Target, a bacterial ASCH domain-containing protein: MAIISFAKTLKEYKAGIKFCTRRDWAYRQFKMWRQFWFDGKITHDAYDKSPRNGGIKIGEFELTCKPYREYLWEMPLSDLKLEGGMCNTFPEFCELIGKKPHEIVTVIRFNPLPEVKP

Starting antibody Fv: VH: QVQLQESGGGLVNLGGSMTLSCVASGFTSDDAVESWVRQTPEKTLELVAAIIADLGITYYPDTLKGRVTISRDNAKKTLYLQMSSLNFEDTALYYCARSQHRKTPMHYWGQGTTVTVSS VL: DIELTQSPPSLPVSLGDQVSISCRSSQSLLVPGIPVRLHWYLQKPGQSPKLVIYKVSNRASGVPDRFSGSGSGTDFTLKISRVAAEDLGLYFCSQSPGLLITFGSGTKLEIK

The two are predicted to dock like this:
């Protein structure tokens, strides 16, 4: 069991319209998440911010494919919607996440399972 | 089934400008890399410009920046190359090329159009 | 800037020969977690380049199995087990992380 914080896209995750996220993870963290997929550990926890900063669990998500790395400019245009639809253009998305098109990201694809029972 | 056809080559004066066109047919998606690649008289292949049109991003080699523009007219399915301040080193056979997907190499190539820069 | 240097620049052969063409990169093409994007093209006389091998070792559609590719990091090889007349021409390696496309110096495969 591992976690992802959706601080920048909290509303989109809660609305159930976020189906992927792009993270600037070190190679070791990418390999860990890839290993979760191959071990069949597909369900993980969603947080509103880091637990170290008082974040709380806001639901779960289920991986839909193996995690992978790509250059940001290899993003399909349709992923603007799957990221949550908060950007209409690729340059807007780059500004939102603070990354340049040539940077390498880890892509996590998932089904959101919002709503945590108290 | 994908076909690319370049046009617009010919004789151009030193310091002049040119526009090359590449009409594409038979492709079913816009998630590709499109490019202009030139072959010098010495047979060297050089990237001139590249574009991912649906993302709105372009790339130019540093040696060509400022005098080269790549653009795409989606309605006409036409890729353009505009060059200015032409010099003798721009004499080459110019190809347009297209990948099948933005993660894959240039798979489709046209026949090329020749540009000759003279004084 | 990544430079791709091929050797030999010219390779005279007899039909039926087994040959190897080398491509050496000035920097490693390895990016952990991303497949190496080193490709091979053949340009026959009077024709445009055609893809032969992509991502180091994968044959393009319609390419005979006498063609194989290998390598890692900085050193890559194209092998032809039995050279046929249709294999003659100019070979280029190429690398492409998206828009940053570069080509090798070229190797001419020609009859001895």
């Amino acid at each position: 069991m591992a976690i992802i914080s959706f601080a920048k896209t909290l509303k989109e995750y809660k609305a159930g319209i976020k189906f992927c996220t792009r993270r600037d993870w070190a190679y070791r963290q990418f390999k860990m998440w890839r290993q979760f997929w191959f071990d069949g550990k597909i369900t993980h926890d969603a947080y509103d911010k880091s637990p170290r900063n008082g974040g709380i669990k806001i639901g779960e998500f289920e991986l839909t494919c193996k995690p992978y790395r790509e250059y940001l400019w290899e993003m399909p245009l349709s992923d603007l919607k799957l990221e949550g639809g908060m950007c209409n253009t690729f340059p807007e998305f780059c500004e939102l996440i603070g990354k340049k098109p040539h940077e390498i990201v880890t892509v996590i694809r998932f089904n959101p399972l919002p709503e945590v029972k108290p | 089934q994908v076909q690319l056809q370049e046009s617009g080559g010919g004789l151009v004066n030193l310091g002049g400008s040119m526009t090359l066109s590449c009409v594409a047919s038979g492709f079913t998606s816009d998630d590709a890399v499109e490019s202009w690649v030139r072959q010098t008289p010495e047979k060297t292949l050089e990237l001139v410009a590249a574009i991912i049109a649906d993302l709105g991003i372009t790339y130019y080699p540093d040696t060509l920046k400022g005098r080269v523009t790549i653009s795409r007219d989606n309605a006409k399915k036409t890729l353009y190359l505009q060059m200015s301040s032409l010099n003798f080193e721009d004499t080459a056979l110019y190809y347009c090329a297209r990948s099948q997907h933005r993660k894959t190499p240039m798979h489709y190539w046209g026949q090329g159009t020749t540009v000759t820069v003279s004084s | 800037d990544i430079e791709l240097t091929q050797s030999p620049p010219s390779l005279p052969v007899s039909l039926g020969d087994q040959v190897s063409i080398s491509c050496r990169s000035s920097q490693s093409l390895l990016v952990p977690g991303i497949p190496v994007r080193l490709h091979w093209y053949l340009q026959k006389p009077g024709q445009s380049p055609k893809l032969v091998i992509y991502k180091v070792s994968n044959r393009a559609s319609g390419v005979p199995d006498r063609f194989s590719g290998s390598g890692s990091g900085t050193d890559f090889t194209l092998k032809i087990s039995r050279v046929a007349a249709e294999d003659l021409g100019l070979y280029f390696c190429s690398q492409s992380p998206g828009l940053l496309i570069t080509f090798g110096s070229g190797t001419k495969l020609e009859i001895k």

The site centres on target Tyr71, Trp73 and the acidic Glu70 and Glu74. Heavy-chain CDR-H2 covers target Trp73, Leu77 and Phe90, CDR-H3 meets the two glutamates, and the light-chain loops lie around target Tyr71. Numbering is sequential along each chain. All structures and effects here come from a prediction model rather than measurement, and real binding may differ.

## Trial 1: light-chain 98

What follows from light-chain p.Gly98Asp, where glycine only grazes target Trp73? Predicted affinity is about unchanged, and the starting design remains the current lead. Aspartate merely brushes target Trp73 and His102, apparently finding no partner for its charge.

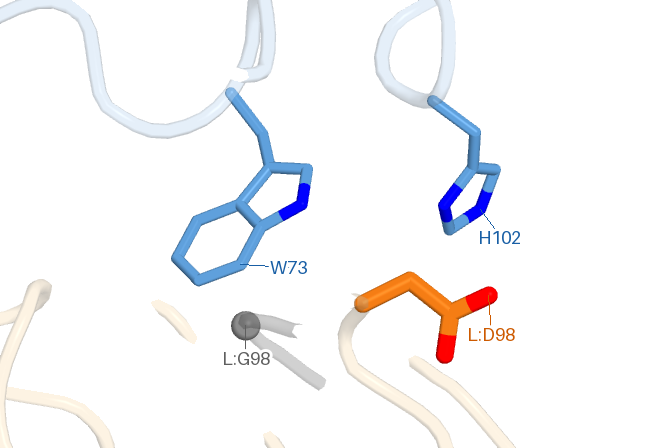
Light-chain p.Gly98Asp with target Trp73 and His102, showing the old residue in gray, the new in orange and the target in blue. The close-ups each come from a single predicted structure, whose polar contacts are dashed; only those that persist from model to model count as bonds in the text.

## Trial 2: two valines

Light-chain Pro32 touches target Tyr27 and hydrogen-bonds through its backbone to target Arg69, while light-chain Leu100 meets target Trp73. What does p.Pro32Val/p.Leu100Val do? The predicted effect is negative. Val32 keeps both contacts, but Val100 loses its hold. Shorter reach or the loss of proline's rigidity could be responsible.

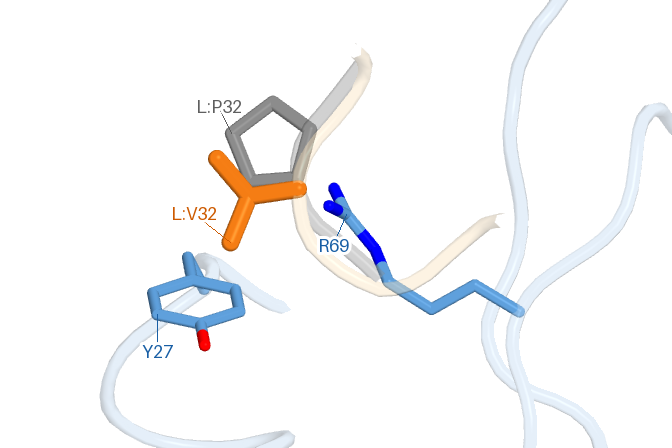
Light-chain p.Pro32Val with target Tyr27 and Arg69.

## Trial 3: light-chain 33 and 97

How does light-chain p.Gly33Tyr/p.Pro97Val fare, where glycine skims target Tyr27, Phe30 and Arg69 and proline rests on target Tyr71? It is expected to reduce affinity greatly. Tyrosine lies against target Tyr27, Phe30, Lys31 and Arg34, and valine retains proline's contact. These contacts do not explain the loss; loop strain might.

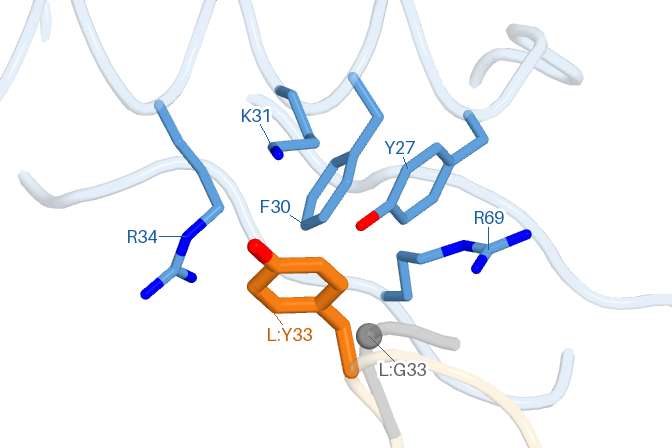
Light-chain p.Gly33Tyr with target Tyr27, Phe30, Lys31, Arg34 and Arg69.

## Trial 4: light-chain 97

What if light-chain p.Pro97Arg alone replaces the proline against target Tyr71? The predicted effect is neutral, and the current lead stays. Arginine hardly reaches that ring, suggesting the contact is dispensable or offset by shifts elsewhere.

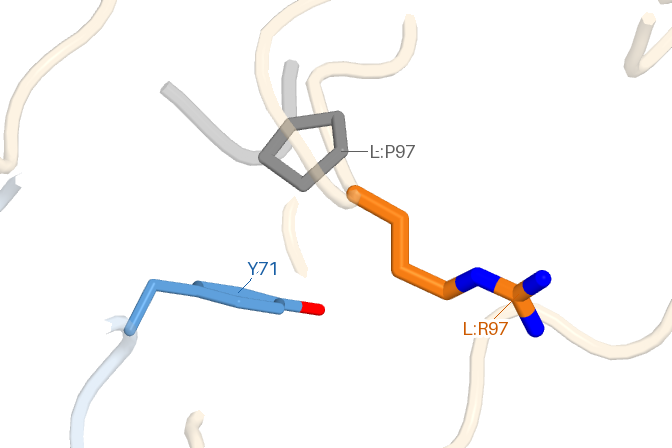
Light-chain p.Pro97Arg with target Tyr71.

## Trial 5: heavy-chain 102

Heavy-chain Arg102 lies against target Glu74 and hydrogen-bonds to the backbone of target Met75. What comes of p.Arg102Trp? The predicted effect is strongly negative. The model cannot place the tryptophan reliably, so any explanation is tentative, but a bulky ring may fit poorly where a flexible cation sat.

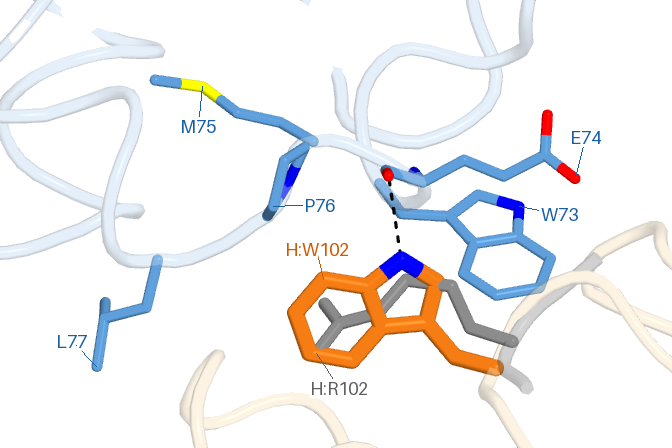
Heavy-chain p.Arg102Trp with target Trp73 through Leu77.

## Trial 6: heavy-chain 102, light-chain 34

What happens when heavy-chain p.Arg102Lys replaces that same arginine, and light-chain p.Ile34Leu replaces an isoleucine touching target Arg69, Glu70, Tyr71 and Ile104? The pair is expected to enhance affinity, and both replacements enter the current lead.

Lysine keeps arginine's contacts and adds target Trp73, while leucine gives up only target Glu70. Light-chain Arg37 gains target Tyr71, and light-chain Leu100 leaves target Trp73. Preserving chemistry while adjusting shape may improve the fit, though neither replacement can be credited alone.

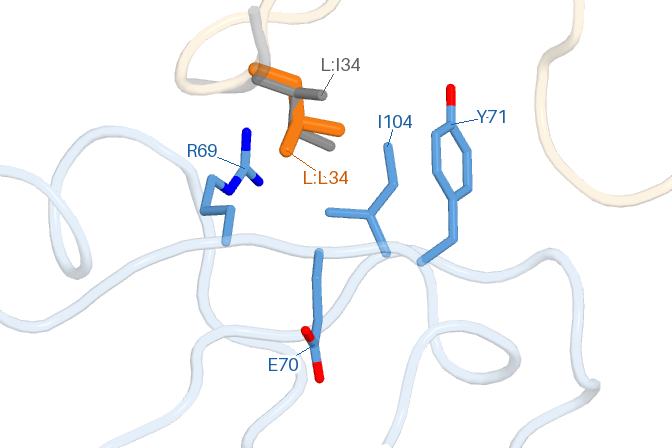
Light-chain p.Ile34Leu with target Arg69, Glu70, Tyr71 and Ile104.

## Trial 7: charge reversal

Heavy-chain Lys103 touches target Glu70 and Glu74, forming a salt bridge with the former. How does p.Lys103Glu compare? It is expected to reduce affinity. The new residue still touches target Glu74, but the bridge is gone, and the neighbouring acids probably repel it.

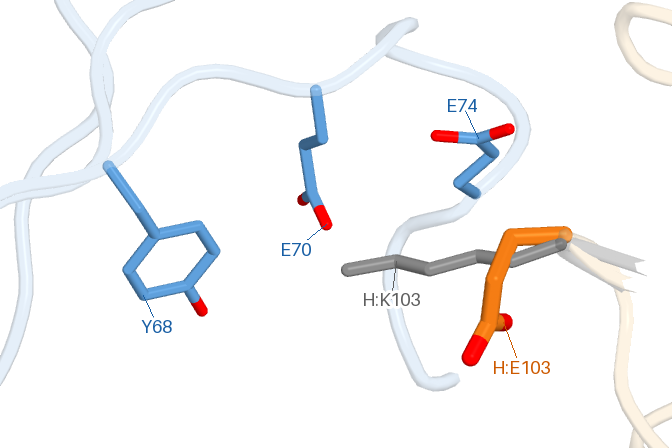
Heavy-chain p.Lys103Glu with target Tyr68, Glu70 and Glu74.

## Trial 8: light-chain 37 and 99

Light-chain Arg37 contacts target Tyr71 and forms a salt bridge with target Glu74; light-chain Leu99 grazes target Trp73. What does p.Arg37Phe/p.Leu99His bring? A large negative effect is predicted. Phenylalanine keeps target Tyr71 and histidine settles against target Trp73, but the bridge disappears, as do heavy-chain contacts with target Leu77. Losing the charge pair is a plausible cause, not isolated here.

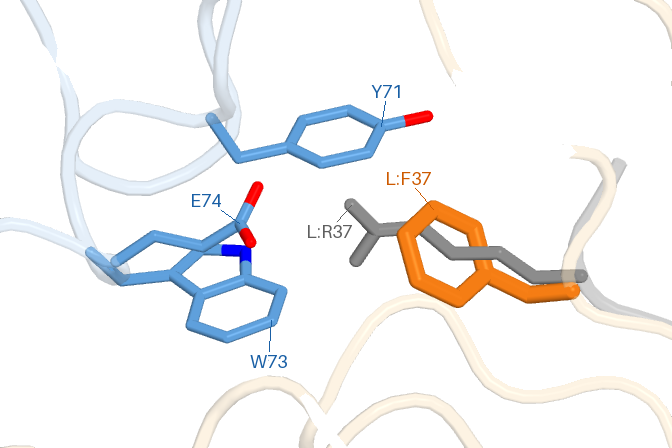
Light-chain p.Arg37Phe with target Tyr71, Trp73 and Glu74.

## Trial 9: light-chain 37

And light-chain p.Arg37Tyr alone, at the arginine paired with target Glu74? The predicted effect is negative. Tyrosine touches target Tyr71 and hydrogen-bonds to target Glu74, but a neutral hydroxyl seems a poor substitute for a positive charge.

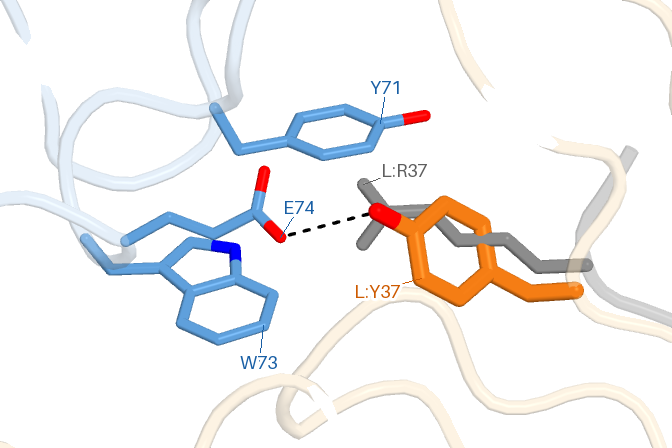
Light-chain p.Arg37Tyr with target Tyr71, Trp73 and Glu74.

## Trial 10: heavy-chain 102, light-chain 98

Heavy-chain Lys102 contacts target Trp73, Glu74 and Met75, while light-chain Gly98 skims target Trp73. What results from heavy-chain p.Lys102Arg/light-chain p.Gly98Tyr? Together they are expected to reduce affinity sharply. Arginine lacks the hydrogen bond to target Met75, and tyrosine presses on target Trp73, Pro101 and His102. Since arginine makes that bond in the starting design, the added ring may be shifting the interface.

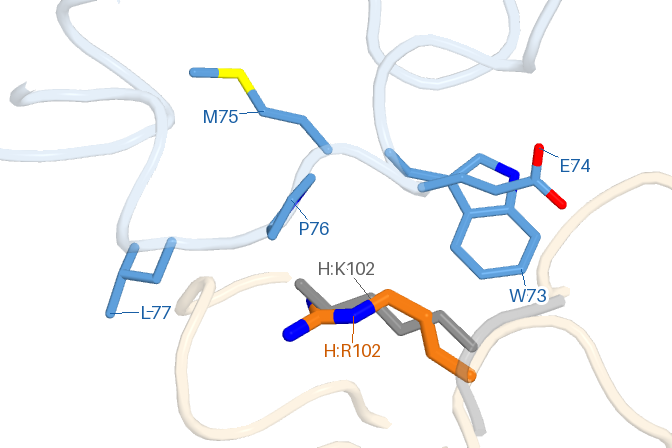
Heavy-chain p.Lys102Arg with target Trp73 through Leu77.

## Trial 11: light-chain 97 revisited

With proline still against target Tyr71, how does light-chain p.Pro97Arg behave in the current lead? Little change is predicted, and it is not kept. Arginine again only brushes the ring, so this contact probably contributes little.

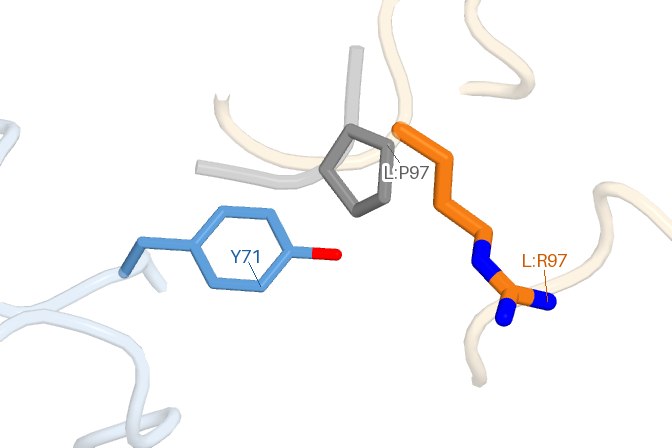
Light-chain p.Pro97Arg beside target Tyr71.

## Trial 12: heavy-chain 103

What about heavy-chain p.Lys103Arg, at the lysine bridging to target Glu70? The effect is predicted to be negative. Arginine touches target Glu74 but loses Glu70, suggesting that geometry matters as well as charge.

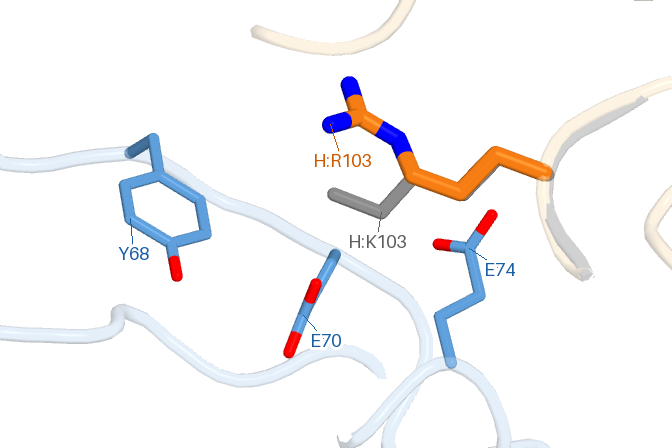
Heavy-chain p.Lys103Arg with target Tyr68, Glu70 and Glu74.

## Trial 13: heavy-chain 57, light-chain 32

What does heavy-chain p.Ile57Val/light-chain p.Pro32Glu do, where isoleucine meets target Phe90 and proline meets target Tyr27 and Arg69? Predicted affinity holds about level, and neither is carried forward. Those contacts all persist, the hydrogen bond to target Arg69 presumably because it uses the binder's backbone.

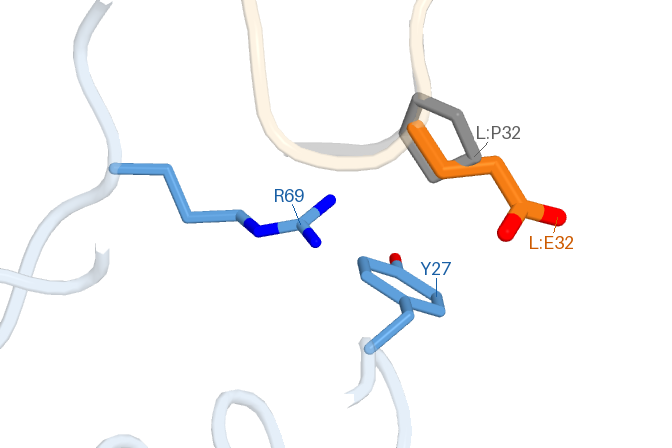
Light-chain p.Pro32Glu with target Tyr27 and Arg69.

## Trial 14: two phenylalanines

Light-chain Leu99 grazes target Trp73, and light-chain Leu100 now has no stable contact. How does p.Leu99Phe/p.Leu100Phe fare? The predicted effect is neutral, leaving the current lead in place. The first ring leans on target Trp73 and the second finds no steady partner, so extra bulk seems to offer little here.

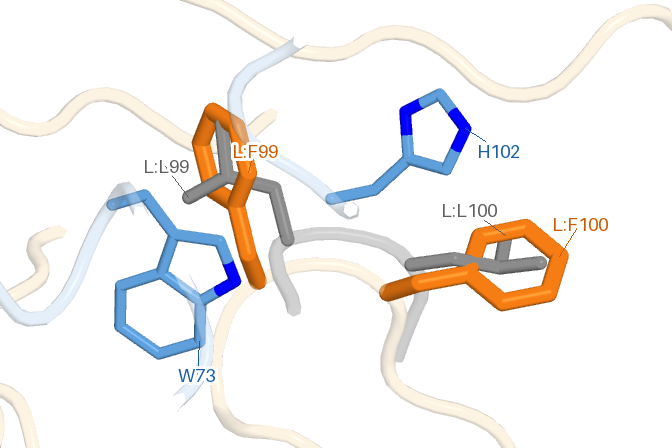
Light-chain p.Leu99Phe/p.Leu100Phe with target Trp73 and His102.

## Trial 15: heavy-chain 52

What if heavy-chain p.Ile52Val shortens the isoleucine resting on target Trp73? This is expected to enhance affinity, and it joins the current lead. Valine keeps the contact, while heavy-chain Asp54 gains a hydrogen bond to the backbone of target Leu77. The smaller side chain may let the loop settle closer.

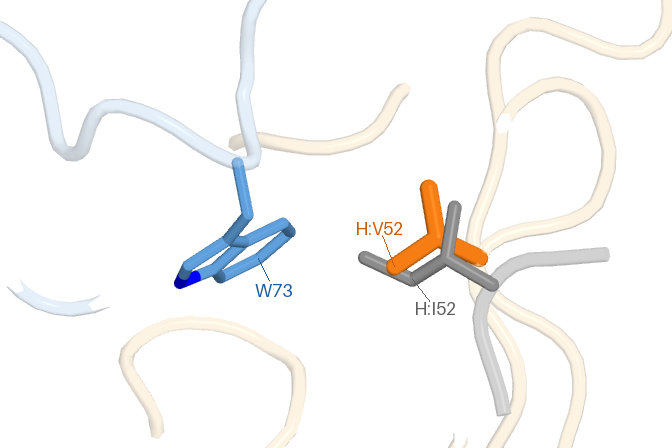
Heavy-chain p.Ile52Val with target Trp73.

## What the predictions favor

The best design carries heavy-chain p.Ile52Val/p.Arg102Lys and light-chain p.Ile34Leu. Their combined predicted effect is strongly positive relative to the start, and the interface is modelled with confidence.

Final design: VH: QVQLQESGGGLVNLGGSMTLSCVASGFTSDDAVESWVRQTPEKTLELVAAIVADLGITYYPDTLKGRVTISRDNAKKTLYLQMSSLNFEDTALYYCARSQHKKTPMHYWGQGTTVTVSS VL: DIELTQSPPSLPVSLGDQVSISCRSSQSLLVPGLPVRLHWYLQKPGQSPKLVIYKVSNRASGVPDRFSGSGSGTDFTLKISRVAAEDLGLYFCSQSPGLLITFGSGTKLEIK

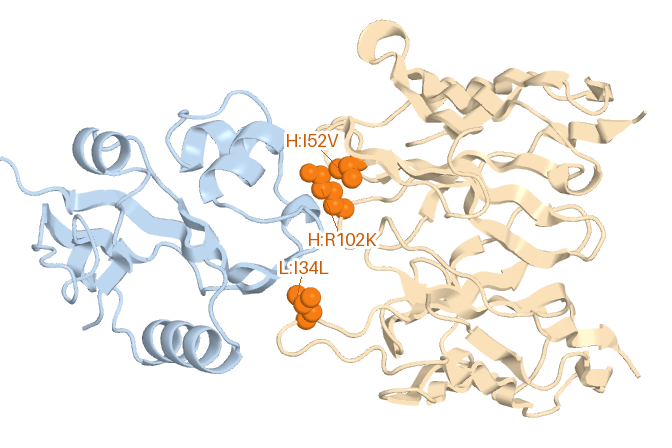
The final complex, with the target pale blue, the binder pale orange and the replaced side chains as orange spheres.

The predictions favor aliphatic side chains on the target's hydrophobic surfaces. Heavy-chain Val33, Val52, Leu55 and Ile57 cover the patch formed by target Trp73, Leu77 and Phe90, with heavy-chain Asp54 bonding to the adjoining backbone. Light-chain Val31 and Leu34 cover the region of target Tyr71 and Ile104.

Around the acidic residues, they favor precisely placed cations: heavy-chain Lys103 for target Glu70, light-chain Arg37 for target Glu74, and heavy-chain Lys102 for the backbone of target Met75. Light-chain 97 appears more tolerant.

They disfavor breaking either salt bridge, even by exchanging lysine for arginine, and placing tryptophan at heavy-chain 102. Tyrosine at light-chain Gly33 or Gly98 also looks risky despite its added contacts, although each appears only alongside another replacement.